# Fitting a minibinder to Lsr2 from Rhodococcus

The site on this Lsr2 protein poses a problem of mixed chemistry. Hydrophobic and aromatic side chains from its helices and loops lie among polar and charged ones, and a binder has to cover the first kind without stranding the second away from water. The candidate is a 64-residue minibinder. Every structure and outcome here comes from computation, and no affinity has been measured.

Target sequence: MAFQIDLDAIAAKREEELGSADTFPFVFKGQTWNCKDPNEITDTEKFELQDIAPSDLDGIIDFYLGDQADEFRAAGGGTTQIDKALTAWQEHTRDNLGPTRSGKYSNRMQRRSKPR

Starting binder: SSSNDYTIKAPAVVDGEEHTITVRVKDGKATMSDEDWELYKSAENRAALTLYLMALNGEEPRRQ

A model of the two together, with the target as the first chain:
Amino acid sequence: MAFQIDLDAIAAKREEELGSADTFPFVFKGQTWNCKDPNEITDTEKFELQDIAPSDLDGIIDFYLGDQADEFRAAGGGTTQIDKALTAWQEHTRDNLGPTRSGKYSNRMQRRSKPR
Amino acid sequence: SSSNDYTIKAPAVVDGEEHTITVRVKDGKATMSDEDWELYKSAENRAALTLYLMALNGEEPRRQ
């Protein structure tokens, strides 16, 4: 069997593991939310993001949650909850998928304020 | 230098006022000056800043 790089197989494996090729799930207020994985952001999505200022909290939530955003806000969710979910996702992928499995995500979670 | 090196300017809201921070991206690493780092760490919109930079660069910013 010759070696090949098969992006369809990679996406299918992710979908098998996570239920989606480009989101990750998290639970908030007893409900599962499907959050855009920054490592799977397309060039088109990056272009769209450039029209959103990070001071526009609703715009950031809309980007990460899409059609779920209104319901998430109604449940009391905000950018803080998405940041917590993404942080936990990064820790999960680092711990379970090895140091470089996240693509653009670095294993380098800088914790300068926590010397021991 | 290269087309892979760039800067991102973003608003950090501190005490109700917007401050423009500059994030430099070089070799996939997102860094900011000590002054901008303190603004970022103190920002009311820090979580949104983190999410914005993660979407654009794939990693959290760090202090230079």

The binder starts with helix 2 against the target. Its L51 lies among target I60, Y64, T79, I82 and D83, with a backbone hydrogen bond to Y64, and its Y52 rests on target L49, P54 and I60. Binder P11, E18, N45 and L49 gather around the target loop that carries P54 and S55. Each step mutates the running best and is compared with it.

## The binder's outer positions

Step 1. What happens with A30P in strand 3, K41Q in helix 1 and N57T in helix 2?

Result: The design ranks better and becomes the running best, carrying all three mutations forward. Positions 30 and 41 have no lasting contact with the target before or after, and T57 only grazes target K104. Binder A55 even loses its packing on target F63. The contacts do not explain the gain, and no single mutation can be credited.

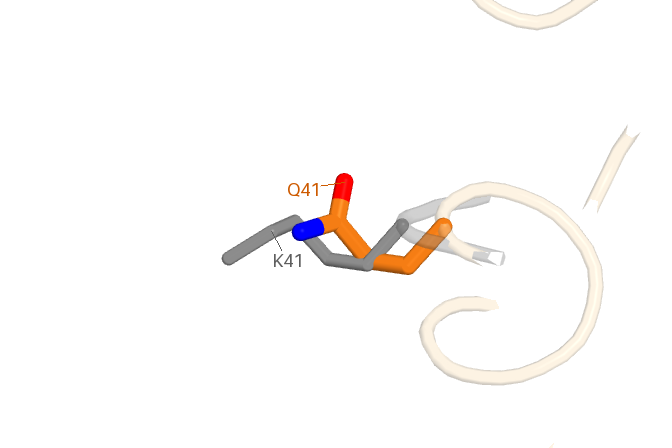
K41Q, with the old side chain gray and the new one orange; target residues are blue in these close-ups, but none is near enough to appear here. Only one of the repeated predictions is pictured each time, with dashes for its possible hydrogen bonds; the discussion ignores those that don't recur across predictions.

## Helix 2 and its neighboring loops

Step 2. How does the binder take A47Q and A55D in helix 2, with E60Q in the following loop?

Result: Computed binding goes down sharply, and the running best stays. The variant has no reliable placement on the target. Binder A47 had rested on target T79 and D83, while A55 lay just within reach of target I41, K46, L49, F63 and Y64. Aspartate may be costly in that largely hydrophobic pocket, though the other mutations could contribute.

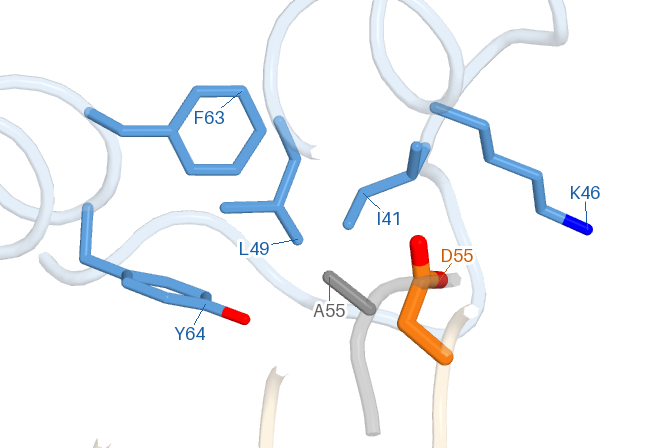
A55D beside target I41, K46, L49, F63 and Y64.

Step 3. What comes of N45P, just before helix 2, and M54R within it?

Result: The pair ranks far worse and is dropped. Binder M54 had packed on target L86. Arginine keeps that contact, reaches target P38, forms a salt bridge with D83 and hydrogen-bonds to T87 and Q90. Proline at binder 45 touches target L57 but cannot donate the hydrogen bond that N45 gave to the target's P54 backbone. Binder P11 also leaves target S55. The new polar contacts may not repay the weaker hold on that loop.

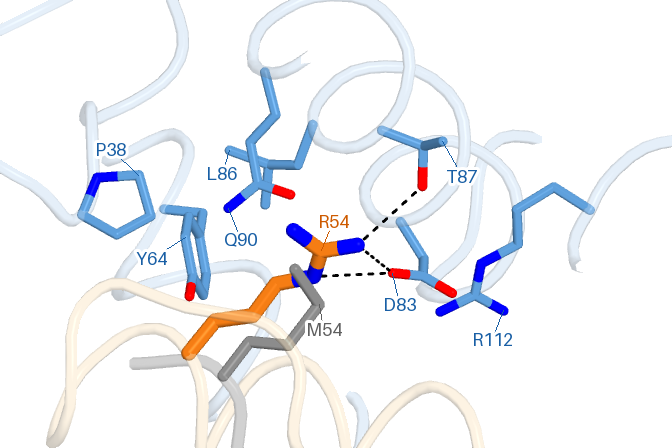
M54R among target P38, D83, L86, T87 and Q90.

Step 4. What do A55Y, E59R and E60F do at the end of helix 2 and beyond?

Result: Predicted affinity decreases greatly, so none is kept. Binder Y55 packs on target P38, I41, E45, L49, F63 and Y64 and hydrogen-bonds to E45. Binder F60 covers target L86, T87 and Q90, while R59 finds no steady partner. The added contacts do not account for the loss, although a ring at 55 may strain the fit of the helix.

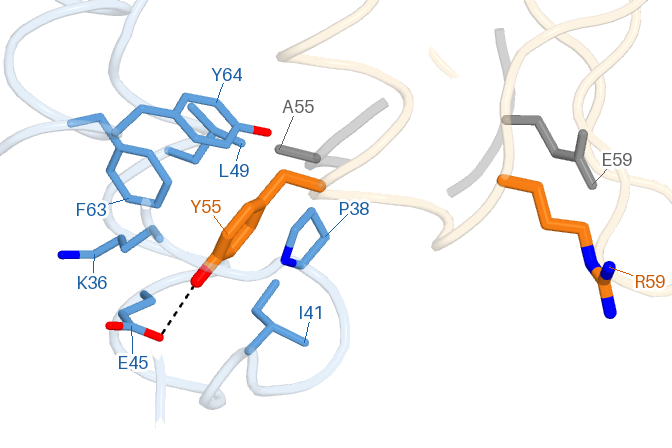
A55Y and E59R, with target P38, I41, E45, L49, F63 and Y64.

## The strands, helix 2 and the tail

Step 5. What follows from P11K in strand 1, E18G in strand 2 and R62L in the tail?

Result: The predicted effect is strongly negative, and the mutations are discarded. Binder P11 had packed on target P54 and S55, which lysine only brushes. Glycine removes the hydrogen bond from binder E18 to target S55. Position 62 has no stable contact either way, so a looser grip on the target loop is the likeliest cause.

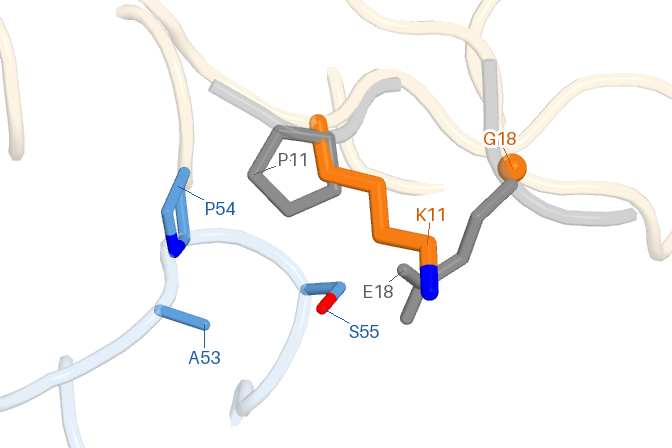
P11K and E18G near target A53, P54 and S55.

Step 6. How does helix 2 fare with A47Y, A48M and M54Y?

Result: It ranks far worse, and the running best is unchanged. No dependable complex is predicted. Both binder alanines had lain against target T79, with A47 also on D83, and binder M54 had covered target L86. Methyl groups let helices approach closely, so larger side chains may hold these surfaces apart.

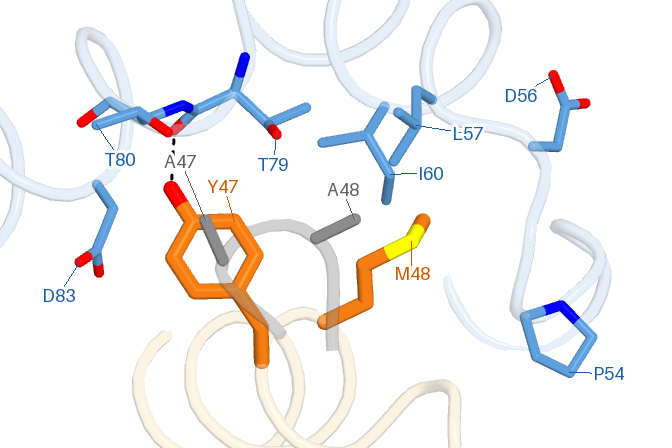
A48M and A47Y, with target L57, I60, T79, T80 and D83.

Step 7. What is the effect of Y52R in helix 2 with E59Q in the tail?

Result: The change is computed to be highly unfavorable and is not retained. Binder Y52 had spread over target L49, P54 and I60. Arginine still touches P54 and hydrogen-bonds to the target backbone at L49 and I52, but no longer packs on L49 or I60. Binder N45 loses its hydrogen bond, and P11 and A48 lose packing. With position 59 making little contact, the missing aromatic ring is the more plausible cause.

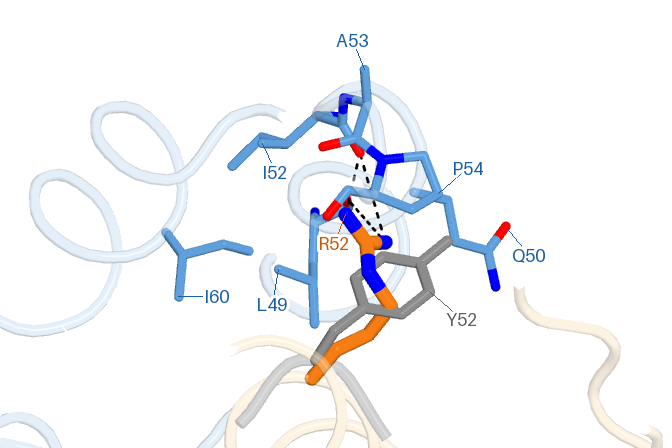
Y52R beside target L49, I52, P54 and I60.

Step 8. Where do A48N and A55S in helix 2, plus G58A just after it, lead?

Result: Computed binding falls a long way, and all three are set aside. The binder's position becomes uncertain. Asparagine replaces the methyl that met target T79, and serine brings a hydroxyl toward the hydrophobic pocket near target F63. Either could be hard to bury. Binder G58 hardly touched the target, but alanine might restrict the turn out of the helix.

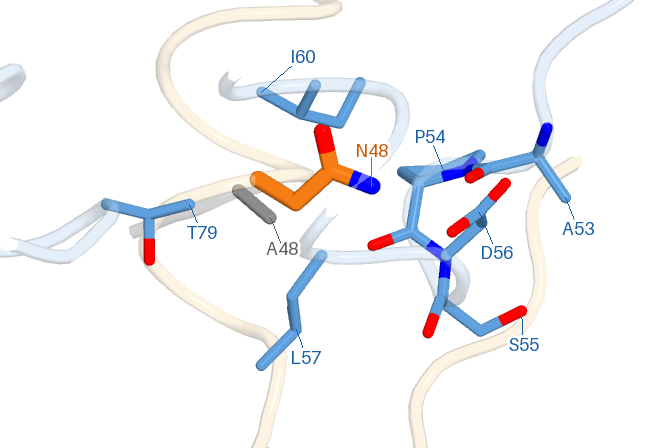
A48N, overlaid on the earlier design's pose, with target P54, L57, I60 and T79.

Step 9. What if helix 2 receives R46F, L49M and A55E?

Result: The variant ranks far worse and is left behind. Binder M49 packs on target P54 as leucine did, and F46 trades a faint contact with target D83 for one with R111. Binder E55 presses on target I41 and L49. The pose shifts, and binder L51 loses target I60, T79 and its backbone hydrogen bond to Y64. A carboxylate against hydrophobic residues could be what moves the helix.

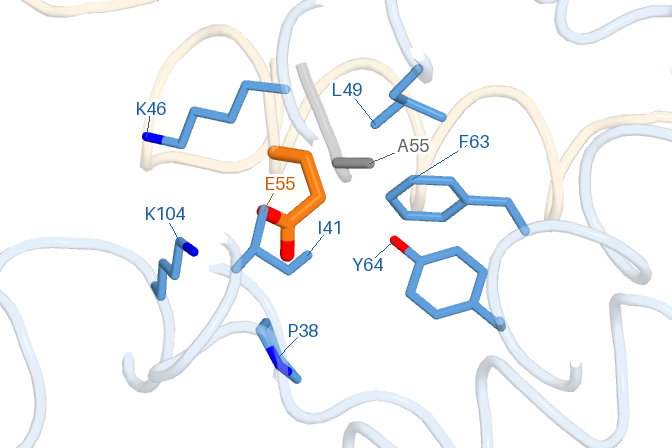
A55E among target P38, I41, K46, L49, F63 and Y64.

Step 10. How do P11L in strand 1 and A48I and A55Q in helix 2 perform together?

Result: Predicted affinity decreases steeply, so the running best stands. No trustworthy pose emerges. The mutations replace the proline on target P54 and S55, the alanine on target T79 and the alanine near target F63. Each adds bulk, which suggests crowding without showing where.

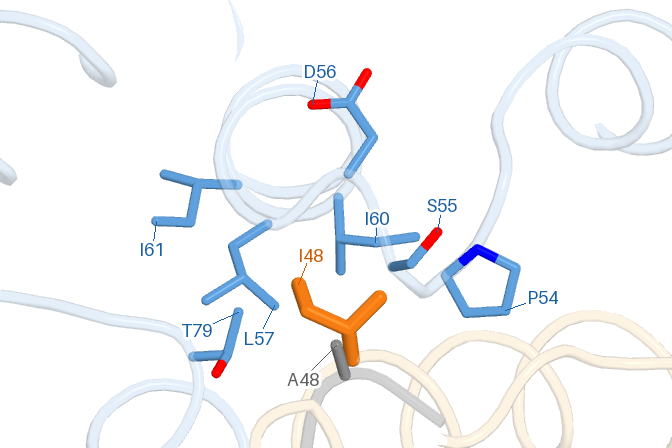
A48I, placed on the earlier design's pose, with target P54, L57, I60 and T79.

## Around the target's P54 loop and D83 helix

Step 11. What does P11Y in strand 1 do alongside E60D in the tail?

Result: The predicted effect is large and negative, and neither is kept. The model cannot settle on a binding arrangement. Binder E60 had only skimmed target Q90, whereas P11 sat on target P54 and S55. Suspicion therefore falls on the tyrosine, which lacks proline's compact shape and backbone constraint.

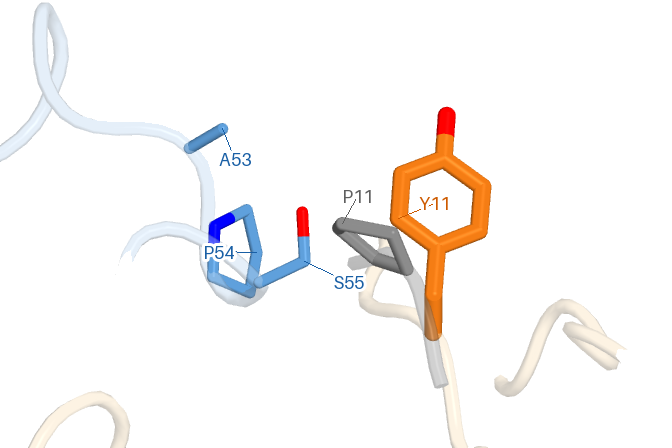
P11Y next to target A53, P54 and S55.

Step 12. What happens when N45D joins A47K and L51N in helix 2?

Result: Computed binding goes down heavily, and the set is rejected. Binder N51 hydrogen-bonds to target D83 and touches L86, but gives up leucine's seat among target I60, Y64, T79 and I82. Binder D45, lacking a side-chain donor, loses the bond to the target's P54 backbone. Binder K47 makes no salt bridge with target D83 and merely grazes T87. The pose shifts, probably because both hydrophobic and polar anchors are gone.

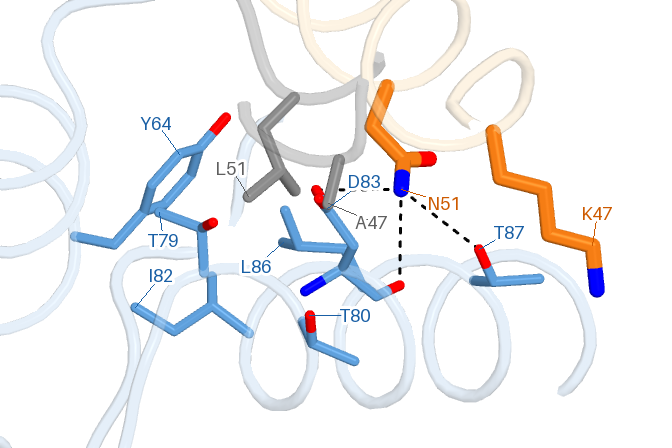
L51N and A47K, with target Y64, T79, I82, D83, L86 and T87.

Step 13. How do N45R, R46A and L49A affect the start of helix 2?

Result: The design ranks far worse and goes no further. Its docking is too uncertain to read new contacts from. Binder N45 had hydrogen-bonded to the target's P54 backbone, binder L49 had packed on that proline, and R46 lay loosely near target D83. Arginine may be too long to reproduce the bond, and alanine too short to cover the ring.

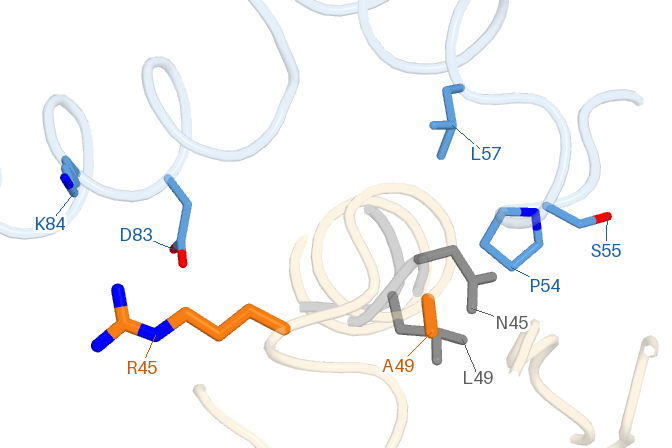
N45R and L49A, superposed on the earlier design's pose, with target P54, S55, L57 and D83.

Step 14. What comes of pairing P11W in strand 1 with Y52K in helix 2?

Result: The pair is computed to be very unfavorable and is dropped. No convincing complex forms in the prediction. Both original residues packed on target P54, and binder Y52 also covered target L49 and I60. Like arginine in step 7, lysine offers a charged chain in place of a flat ring, though the bulky tryptophan may share the blame.

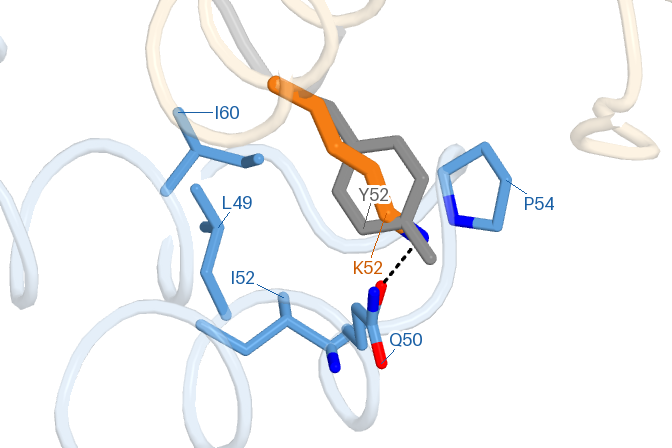
Y52K beside target L49, Q50, I52, P54 and I60.

## Along helix 2 and into the tail

Step 15. What do A47M and M54N in helix 2 bring, together with E59H in the tail?

Result: Predicted affinity decreases by a wide margin, leaving the running best in place. The pose is unresolved. Methionine may crowd target T79 and D83 where binder A47 fitted. Asparagine is shorter and more polar than binder M54, so it would probably cover target L86 poorly. Binder E59 had little contact to lose.

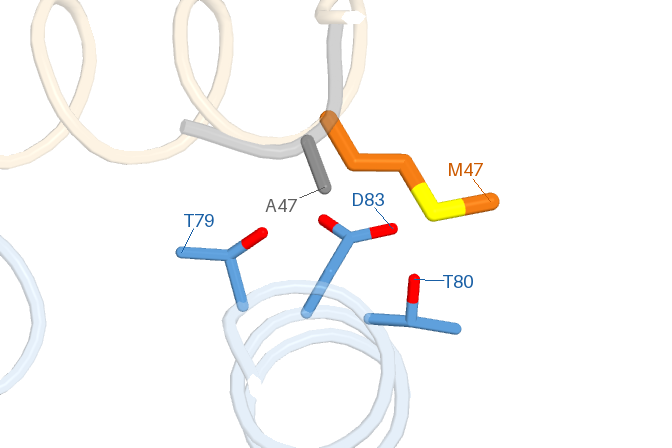
A47M facing target T79, T80 and D83.

Step 16. How does the binder respond to A10W in strand 1 and E59W and R62W in the tail?

Result: It ranks far worse, and the tryptophans are not kept. There is no credible pose to inspect. Binder A10 had been just touching target P54, E59 was at the fringe of target K104 and Y105, and R62 had no steady partner. Those slight contacts do not explain the loss, though large rings might disturb the fold or the approach.

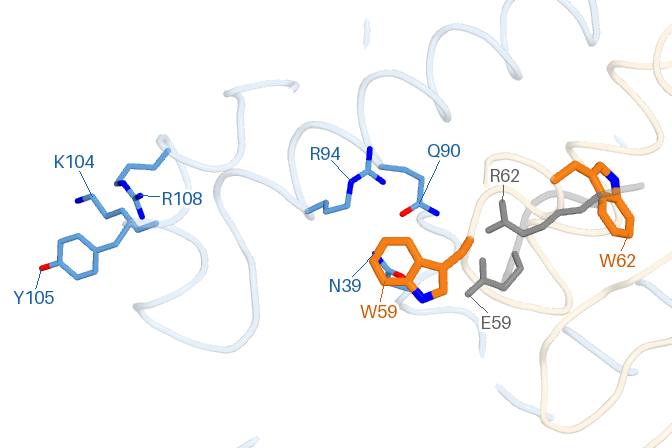
E59W and R62W, with target Q90, R94, K104, Y105 and R108.

Step 17. What follows from K29E in strand 3 and A55G in helix 2?

Result: Computed binding goes up, and both mutations enter the new running best. Binder 29 has no steady target contact in either form. Binder G55 makes a backbone hydrogen bond to target Y64, and binder L56 gains packing on target Q50. Removing the methyl may let the helix settle closer, which fits the poor showing of every variant with a larger residue at 55. Still, K29E is not tested separately, and the same hydrogen bond appears in steps 3 and 7, so that bond alone is not enough.

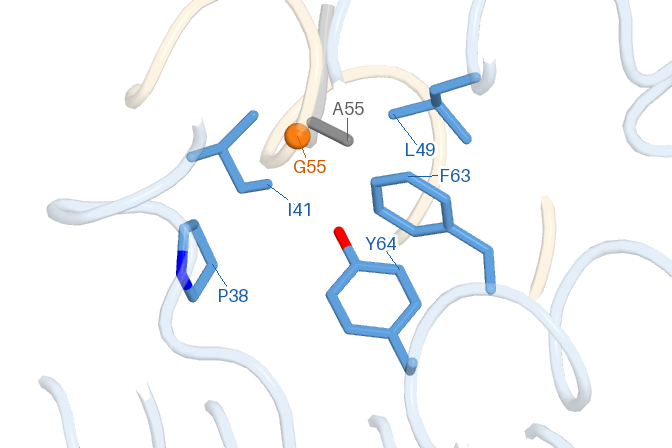
A55G with target P38, I41, L49, F63 and Y64.

Step 18. What is the effect of D34Y in helix 1 with L56A in helix 2?

Result: The predicted effect is severely negative, and the step 17 design remains the running best. Binder 34 stays clear of the target. Binder L56 had packed on target K46, L49 and Q50, while alanine offers only a backbone hydrogen bond to Q50. The pose shifts, and binder E18, N45 and L49 lose their contacts with target P54 and S55. The leucine probably helps to fix the angle of the whole helix.

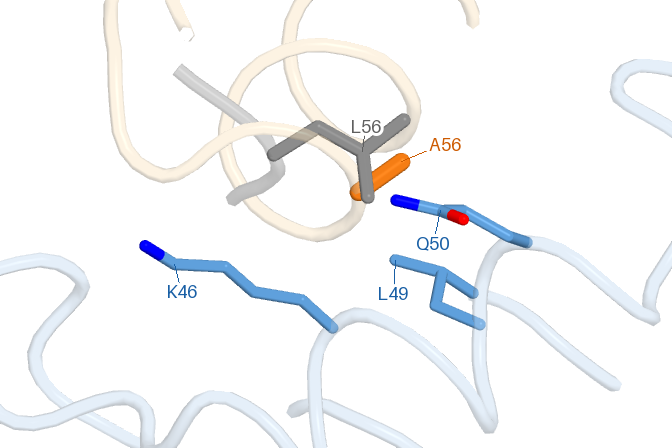
L56A beside target K46, L49 and Q50.

Step 19. How does L56Y in helix 2 fare with E59L in the tail?

Result: The combination ranks far worse and is not adopted. Binder Y56 keeps packing on target Q50 but loses K46 and L49, and position 59 has no lasting contact before or after. Since variants with a smaller and a larger residue at 56 both do badly, leucine's branched shape seems to suit this surface.

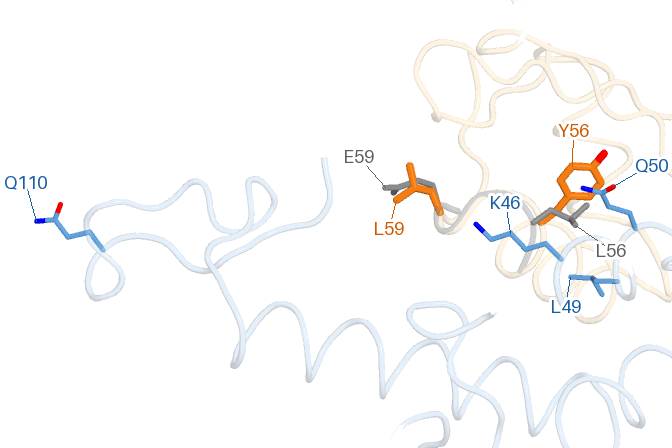
L56Y and E59L, with target K46, L49, Q50 and Q110.

## The whole interface

The best design overall comes from step 17 and carries K29E, A30P, K41Q, A55G and N57T. It ranks far better than the start, and its interface is predicted with confidence.

Final binder: SSSNDYTIKAPAVVDGEEHTITVRVKDGEPTMSDEDWELYQSAENRAALTLYLMGLTGEEPRRQ

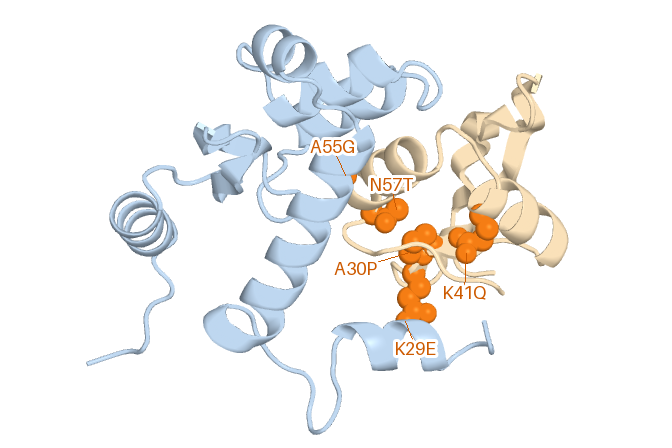
The final complex, with the target pale blue, the binder pale orange and the side chains that differ from the start as orange spheres.

What does this target want from a binder? The predictions favor a close-fitting helix with a hydrophobic face, although the mutations come in groups and each preference is an inference. Binder L51 belongs among target I60, Y64, T79, I82, D83 and L86. Position 52 favors tyrosine, covering target L49, P54 and I60 and hydrogen-bonding to the Q50 backbone. Flexible methionine suits position 54, on target L86 and Q90, and leucine suits 56, on target K46, L49 and Q50.

Between these anchors, the predictions favor very small residues: alanine at binder 47 and 48 against target T79, and glycine at 55, whose backbone joins that of L51 in hydrogen-bonding to target Y64. At the target's P54 and S55, they favor packing from binder P11 and L49 and hydrogen bonds from E18 and N45. In the tail, binder R62 rests on target R111 and R112 in the final model, but its value is not isolated.

The changes to avoid, by these predictions, are bulk or charge at binder 11, 47, 48 and 55, polar replacements for the hydrophobic anchors, and loss of the hydrogen bonds to the target loop. Extra contacts alone are a poor guide, since variants that gain salt bridges or aromatic packing can still rank far worse.